# Side-chain replacements in a nanobody against a bacterial nucleotidyltransferase domain

The site on this target, a bacterial polymerase beta nucleotidyltransferase domain-containing protein, posed a mixed chemical problem. Aromatic and aliphatic side chains lay near a group of aspartates, so a binder had to cover nonpolar surface while accommodating charges that are costly to remove from water.

Target sequence: MTCKLSINEKNMIKKRIKDILSSEEEVQKIVVFGSFLESDMPNDIDIAVFQNSSNDYLPLSMKYRRLLRGLLPTIPYDIVPIHFYAKGSFLEHIKTGDIIFER

Starting nanobody sequence: QLQLQESGPGLVKPSETLSLTCTVSGGSISSYGYFWGWIRQPPGKGLEWIGHILGNRKPDYNPSLENRVTISVDTSKNQFSLKLSSVTAADTAVYYCARSDLSRPSSGDDEYRGQGTLVTVSS

Predicted complex (target, then binder):
């Protein structure tokens, strides 16, 4: 757990996430949500990755975690692969997030 | 066949804590790629999302309720729960536990719900 993150540091983190994950062909949209947006001292980075492949949740989660391994600050991050056309009541929280990439 | 069943008191006094449990059978709450959570429908109104858990992650809550709501998981019993504190008559509703699939396109009612349980807040 690091100290405060400045707005510039957060922007650099978002750019790094965007640059790494957007190179994957199936990735259509990336959203950062949760406390990372609202706190100077977030406990984690929540990353929703909207994608259009036929792959299952776990392989996608493992792939994206592997791609980001060692490349972000020491705070934990959570990666949530979501099918681009998935819908439901439970996606509402993610809709308030910051879209850092969209094709 | 996946089944979700709500249980808990149907009557709660104002200012007390509403407490419900969802028991999952025919599937595992530890499965990846699903949201598990709670929604409610006050009489004569639409559905309102309360909150959910995604896998082993921390819960996400409806901002209008987040100061009063706790959702937790007991994997050993294949259950998850809802606590809503400091209730008022406005919290009277049918409460549903539910699961949504993240990994598939949705074109309809892909969300699994329990039968629902009416909780009345009344002195």
């Amino acid at each position: 757990m690091t100290c405060k993150l400045s707005i510039n540091e957060k922007n650099m983190i978002k750019k790094r996430i965007k640059d790494i994950l957007s190179s994957e062909e199936e990735v259509q949209k990336i959203v950062v949500f949760g406390s990372f947006l609202e706190s100077d001292m977030p406990n984690d980075i929540d990353i929703a990755v909207f994608q259009n492949s036929s792959n299952d949740y776990l392989p996608l989660s493992m792939k994206y975690r592997r791609l980001l391994r060692g490349l972000l600050p020491t705070i934990p991050y959570d990666i949530v692969p979501i099918h681009f056309y998935a819908k439901g009541s439970f996606l509402e929280h993610i809709k308030t997030g910051d879209i850092i990439f969209e094709r | 066949q996946l089944q979700l069943q709500e249980s808990g008191p149907g009557l709660v006094k104002p200012s007390e804590t509403l407490s419900l449990t969802c028991t999952v059978s025919g599937g595992s709450i530890s499965s990846y790629g699903y949201f598990w959570g709670w929604i409610r429908q006050p009489p004569g109104k639409g559905l309102e999302w309360i909150g959910h858990i995604l896998g082993n992650r921390k819960p996400d809550y409806n901002p209008s309720l987040e100061n009063r709501v706790t959702i937790s998981v007991d994997t050993s019993k294949n259950q998850f729960s809802l606590k809503l504190s400091s209730v008022t008559a406005a919290d009277t509703a049918v409460y549903y536990c539910a699961r949504s699939d993240l990994s598939r396109p949705s074109s309809g009612d892909d969300e699994y719900r329990g039968q629902g349980t009416l909780v009345t807040v009344s002195s």

All structures and binding outcomes here were computed, not measured. Residues are numbered sequentially along each chain, without an antibody numbering scheme.

## Step 1: S to G at position 103

Binder S103, in CDR3, only grazed target Y57 and H83. Engineered into the starting design, glycine was predicted to loosen binding and was not kept. No reliable pose emerged, but added loop flexibility was a possible cause.

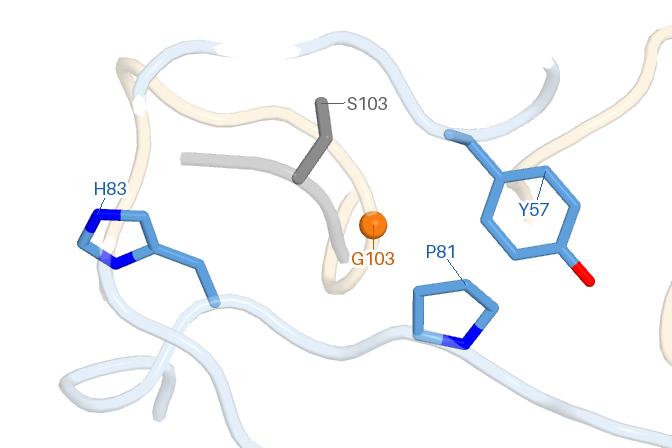
S to G at position 103 near target Y57, P81 and H83, with the old side chain gray, the new one orange and target residues blue. Throughout, dashed lines are the polar contacts of just the one model drawn; some don't hold up in repeat predictions, and the text doesn't count them.

## Step 2: K to R at position 58

Binder K58, in CDR2, formed salt bridges with target D44 and D46. The predicted verdict was an equivalent binder, so lysine stayed. Arginine made the same bridges, suggesting that either positive side chain could serve.

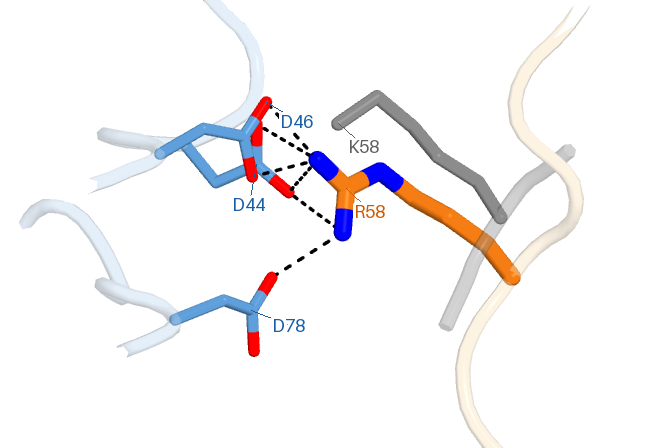
K to R at position 58, with target D44, D46 and D78.

## Step 3: G to Q at position 37 and K to I at position 58

Binder G37, in CDR1, lay at the edge of target F90, while binder K58 paired with target D44 and D46. Predicted binding deteriorated sharply versus the starting design, which was retained. The variant could not be placed reliably. Crowding of target F90, loss of the positive charge, or both may have been responsible.

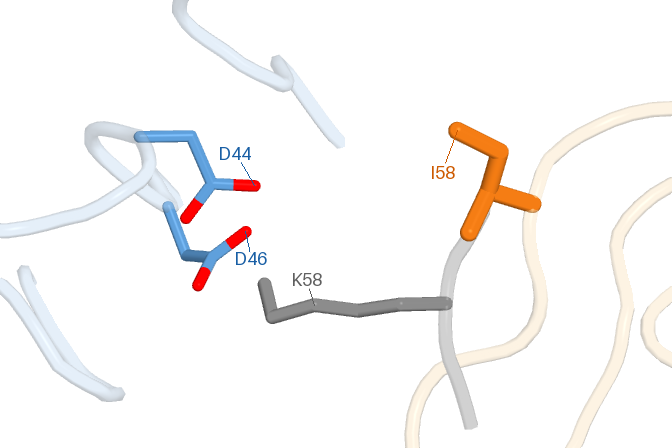
K to I at position 58, with target D44 and D46.

## Step 4: R to H at position 104

Binder R104, in CDR3, made only glancing contact with target H83 and A86. Introduced into the starting design, histidine was predicted to tighten binding, and this variant became the best design so far. H104 lay against target D56 and hydrogen-bonded to it, so the compact ring apparently fitted better than the long arginine. Binder S103 gained a hydrogen bond to the backbone of target Y57 and binder I39 met target F90, although binder S106 lost its backbone bond to target Y85.

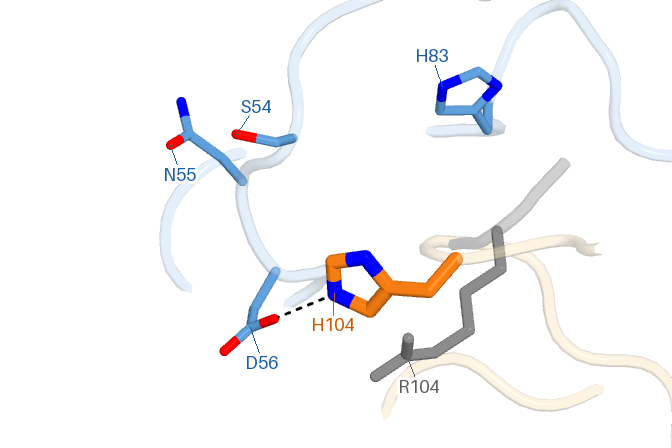
R to H at position 104, with target S54, N55, D56 and H83.

## Step 5: A to V at position 98 and P to W at position 105

In CDR3, binder A98 rested on target F90, and binder P105 on target H83, Y85 and A86. The computed verdict was a severely impaired binder, and the pair was dropped. No dependable pose was available to show why, though either larger side chain might have overfilled its space.

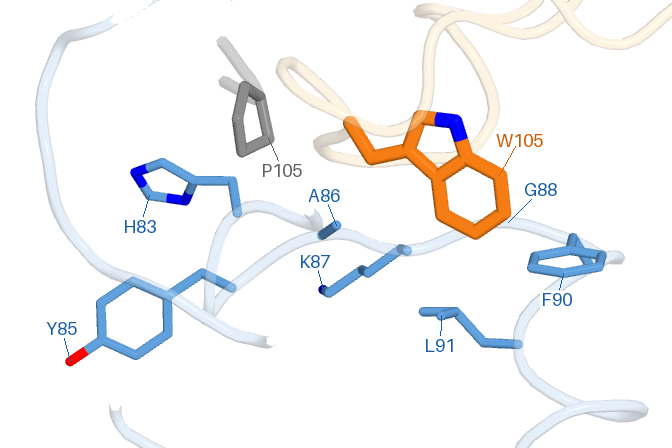
P to W at position 105, with target residues including H83, Y85 and A86.

## Step 6: G to H at position 33 and L to I at position 102

Binder G33, in CDR1, brushed target Y57. Binder L102, in CDR3, lay against target I82 and shared a backbone hydrogen bond with target H83. Predicted binding fell steeply versus the best design so far, and neither replacement was kept. The pose was uncertain, leaving bulk at 33 and branching near the backbone at 102 as untested explanations.

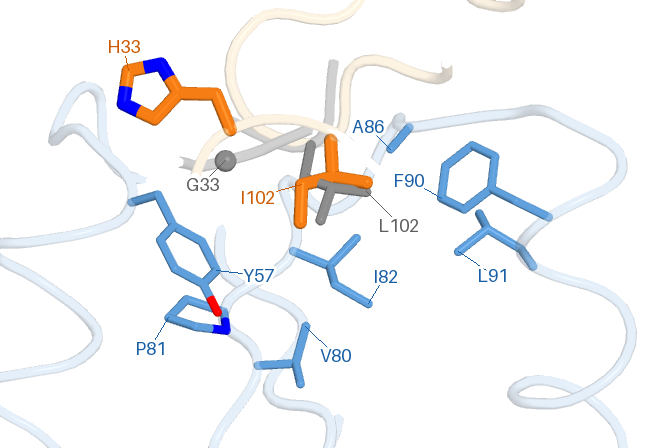
L to I at position 102 and G to H at position 33, with target residues including Y57 and I82.

## Step 7: S to G at position 103, alongside H104

Binder S103 now hydrogen-bonded to the backbone of target Y57. Engineered into the best design so far, glycine was predicted to loosen binding greatly, so serine stayed. Glycine made only faint contacts, while binder R57 lost its salt bridge to target D46 and approached the like-charged target R65. Losing the serine's hydrogen bond may explain why the penalty exceeded that in step 1.

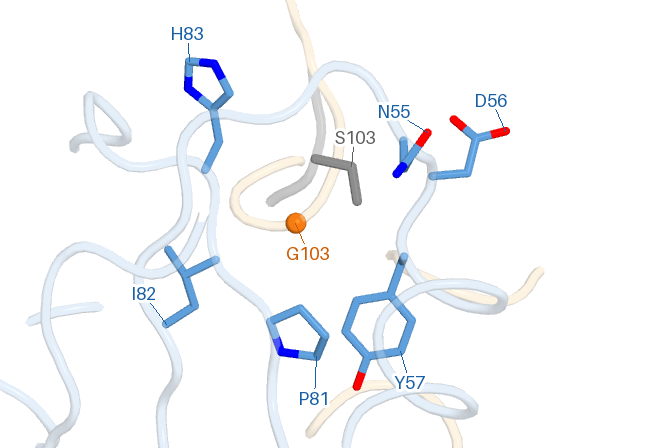
S to G at position 103, with target residues including Y57, P81, I82 and H83.

## Step 8: D to F at position 110

Binder D110, in CDR3, scarcely reached target Y85 and K87. The predicted verdict was an impaired binder, and aspartate was retained. Phenylalanine merely skimmed target S89, probably leaving its ring exposed. Binder I39 and A98 also lost their packing against target F90, although other contacts formed.

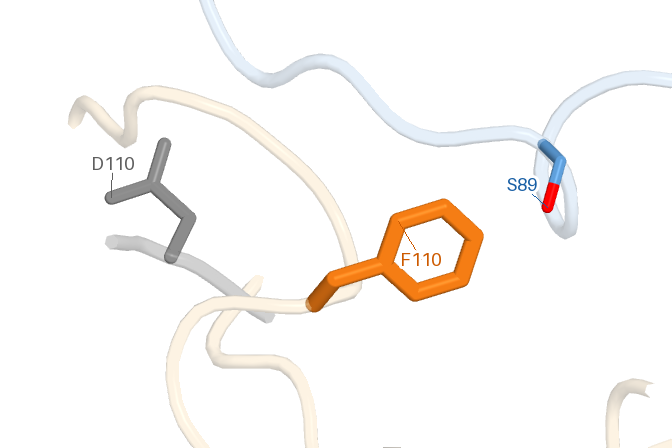
D to F at position 110 near target S89, with the old binder laid onto the new pose.

## Step 9: S to E at position 103 and E to M at position 111

Binder S103 bonded to the backbone of target Y57, and binder E111, also in CDR3, hydrogen-bonded to the backbone and side chain of target S89. Modelled binding deteriorated greatly versus the best design so far, and the pair was discarded. No trustworthy pose resulted, but either replacement could have disrupted those bonds.

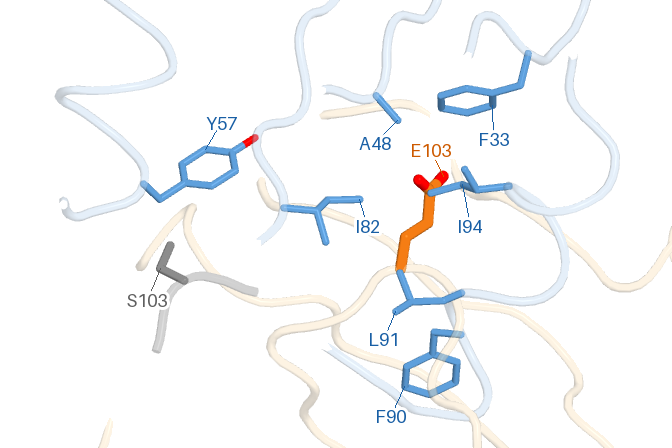
S to E at position 103, laid onto the earlier design's pose, with target residues including Y57, I82 and F90.

## Step 10: H to Y at position 52 and D to Y at position 60

In CDR2, binder H52 rested on target F90, and binder D60 lightly touched target F33 and H93. Together, the replacements were predicted to tighten binding greatly, and both were carried forward. Y52 contacted target F90 and H93 and hydrogen-bonded to the latter. Y60 covered target F33, D46 and H93, with a hydrogen bond to D46. Broader aromatic packing and removal of a negative charge near the target's aspartates were both plausible contributors, but their shares could not be separated.

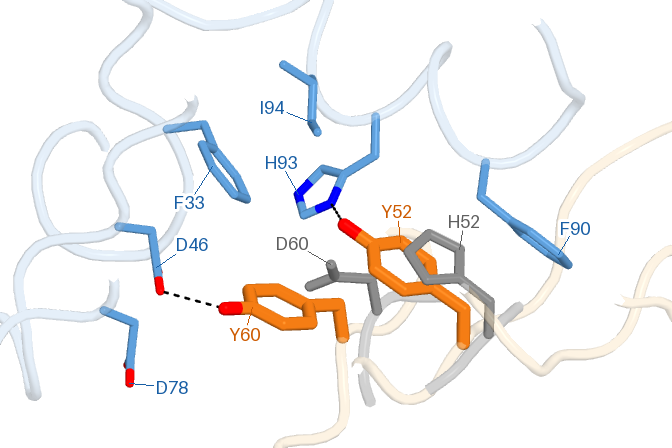
D to Y at position 60 and H to Y at position 52, with target residues including F33, D46, F90 and H93.

## Step 11: F to Y at position 35

Binder F35, in CDR1, nestled against target F90 and L91. The computed verdict was a much poorer binder, so phenylalanine stayed. Tyrosine retained only the F90 contact, and binder Y52 lost its hydrogen bond to target H93. The added hydroxyl probably suited this nonpolar patch poorly and disturbed its neighbours.

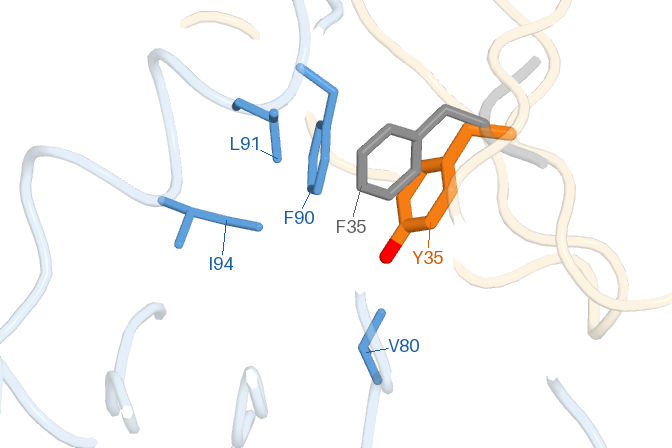
F to Y at position 35, with target V80, F90, L91 and I94.

## Step 12: P to Q at position 105 and E to L at position 111

Binder P105 lay against target H83, Y85 and A86, while binder E111 touched and hydrogen-bonded to target S89. Predicted binding dropped far below that of the best design so far, and the pair was set aside. Q105 still reached target H83 and Y85, but L111 made no lasting contact. Lost hydrogen bonds, a less rigid loop, or both may have contributed.

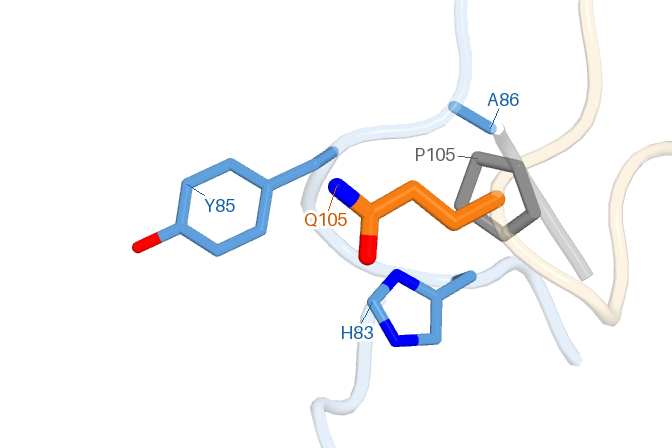
P to Q at position 105, with target H83, Y85 and A86.

## Step 13: G to I at position 37 and E to Y at position 111

Binder G37 bordered target F90, and binder E111 bonded to target S89. Built into the best design so far, the pair was expected to loosen binding severely and was not adopted. I37 pressed against target F90, whereas Y111 found no steady partner. The new packing may have been crowding, or may simply have failed to offset the lost hydrogen bonds.

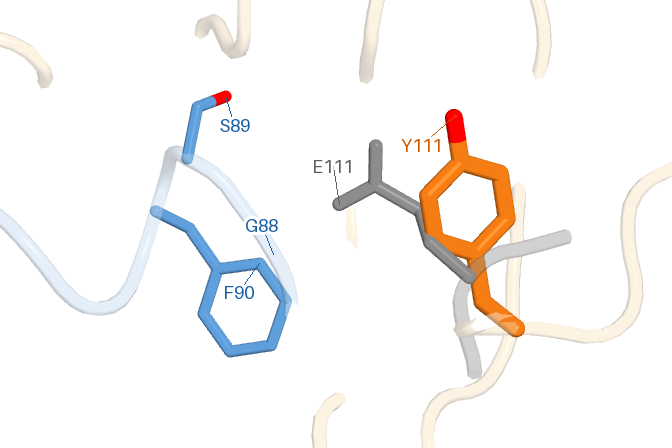
E to Y at position 111, with target G88, S89 and F90.

## Step 14: K to S at position 58 and D to L at position 101

Binder K58 now formed salt bridges with target D44, D46 and D78, while binder D101, in CDR3, grazed target A86. The predicted verdict was a greatly impaired binder, and neither replacement was kept. S58 held no stable contact, and L101 only brushed target A86 and K87. The missing positive charge was a likely cause, although it was not tested alone.

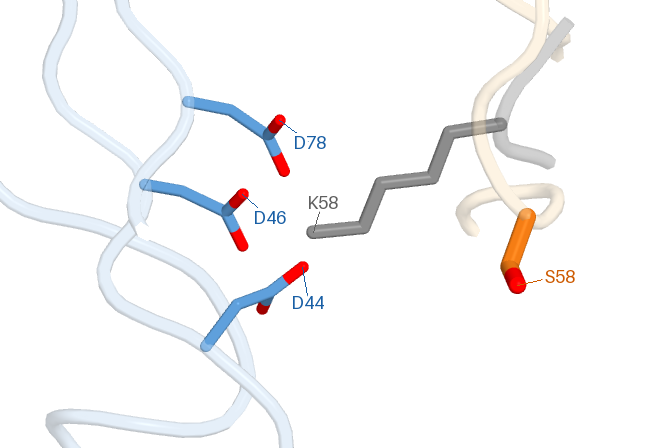
K to S at position 58, with target D44, D46 and D78.

## Step 15: G to H at position 55 and Y to R at position 60

Binder G55, in CDR2, had no persistent target contact. Binder Y60 covered target F33, D46 and H93 and hydrogen-bonded to D46. Predicted binding improved over the best design so far, and both replacements were carried forward. R60 kept the contact with target H93 and formed salt bridges with target D44, D46 and D78, taking the latter two from binder K58. Charge pairing may have helped, but H55, despite lacking a steady contact, could have altered the loop's shape.

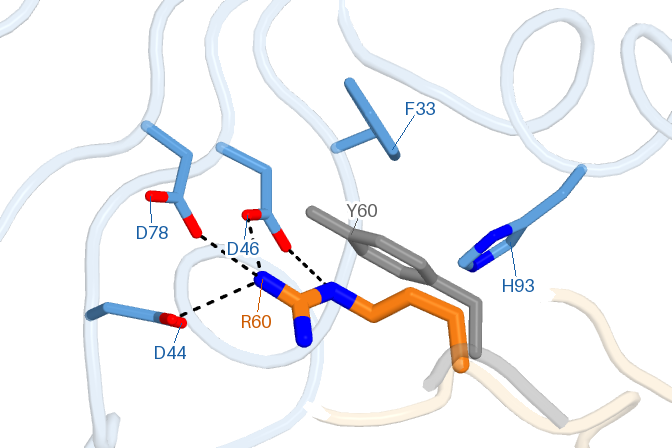
Y to R at position 60, with target F33, D44, D46, D78 and H93.

## Step 16: R to H at position 60

Binder R60 bridged to target D44, D46 and D78 and leaned on target H93. Engineered into the best design so far, histidine was predicted to preserve binding, and arginine stayed. H60 still met target H93, binder K58 regained target D46 and D78, and binder H55 reached target Y57. The lysine apparently compensated, making arginine's salt bridges dispensable.

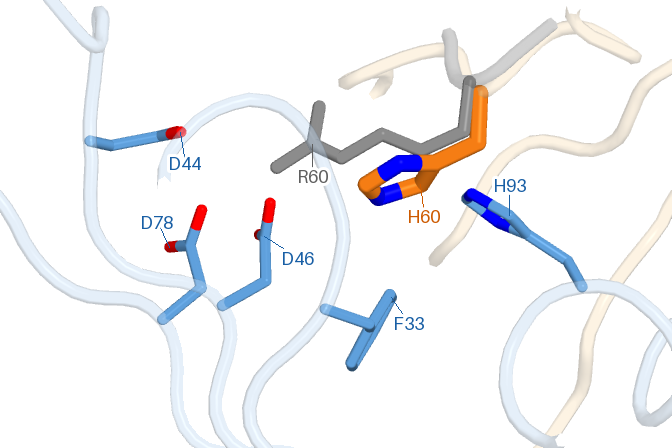
R to H at position 60, with target F33, D44, D46, D78 and H93.

## Step 17: G to R at position 37 and L to P at position 102

Binder G37 just touched target F90, and binder L102 shared a backbone hydrogen bond with target H83. The computed verdict was a far weaker binder, and the pair was dropped. R37 lay against target F90, while P102 kept the backbone bond and contacted target I82. However, the pose shifted, and binder I39 lost target S89 and F90. Arginine's bulk or proline's backbone constraint could have displaced the nanobody.

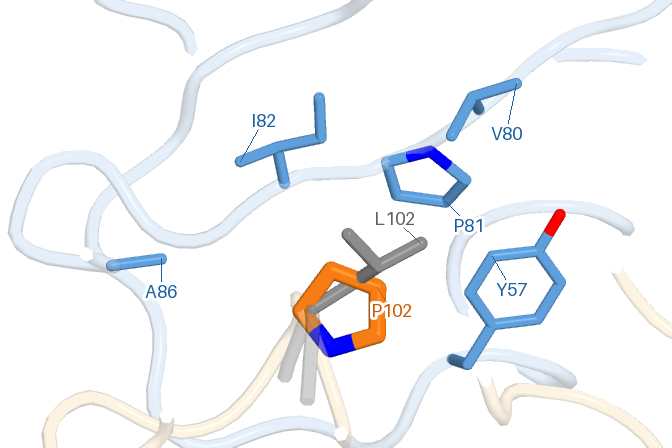
L to P at position 102, with target Y57, V80, P81, I82 and A86.

## The resulting design

The best design overall came from step 15 and was predicted to bind far better than the start. It carried H to Y at position 52, G to H at position 55, D to R at position 60 and R to H at position 104.

Final sequence: QLQLQESGPGLVKPSETLSLTCTVSGGSISSYGYFWGWIRQPPGKGLEWIGYILHNRKPRYNPSLENRVTISVDTSKNQFSLKLSSVTAADTAVYYCARSDLSHPSSGDDEYRGQGTLVTVSS

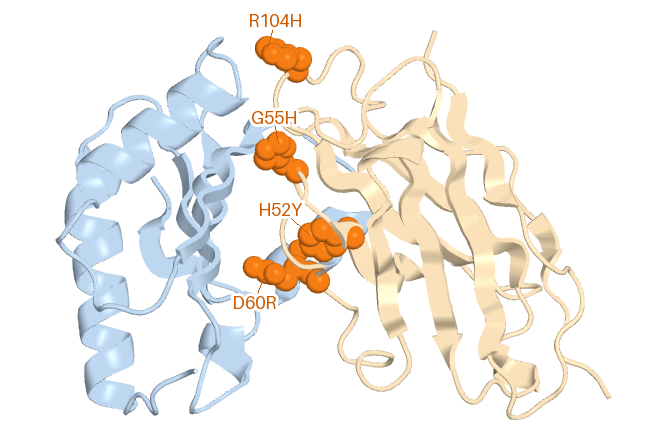
The whole final complex, with the target pale blue, the binder pale orange and side chains that differ from the start as orange spheres.

## What this target wanted from a binder

The predictions favored close nonpolar packing around target F90, supplied by binder F35, I39, W49, Y52 and A98, with Y52 also hydrogen-bonding to target H93. Facing target D44, D46 and D78, they favored lysine or arginine at binder position 58 and, alongside H55, arginine or histidine at 60. In CDR3, they favored polar partners: binder S103 for the backbone of target Y57, binder H104 for target D56, and probably binder E111 for target S89. Binder L102 and P105 held the stretch around target H83.

The predictions argued against tyrosine at binder position 35, glycine at 103 and phenylalanine at 110, each tested alone. Enlarging binder G37, removing the charge at 58, replacing P105 or L102, and making position 111 hydrophobic also accompanied large predicted losses, although that evidence came only from paired replacements.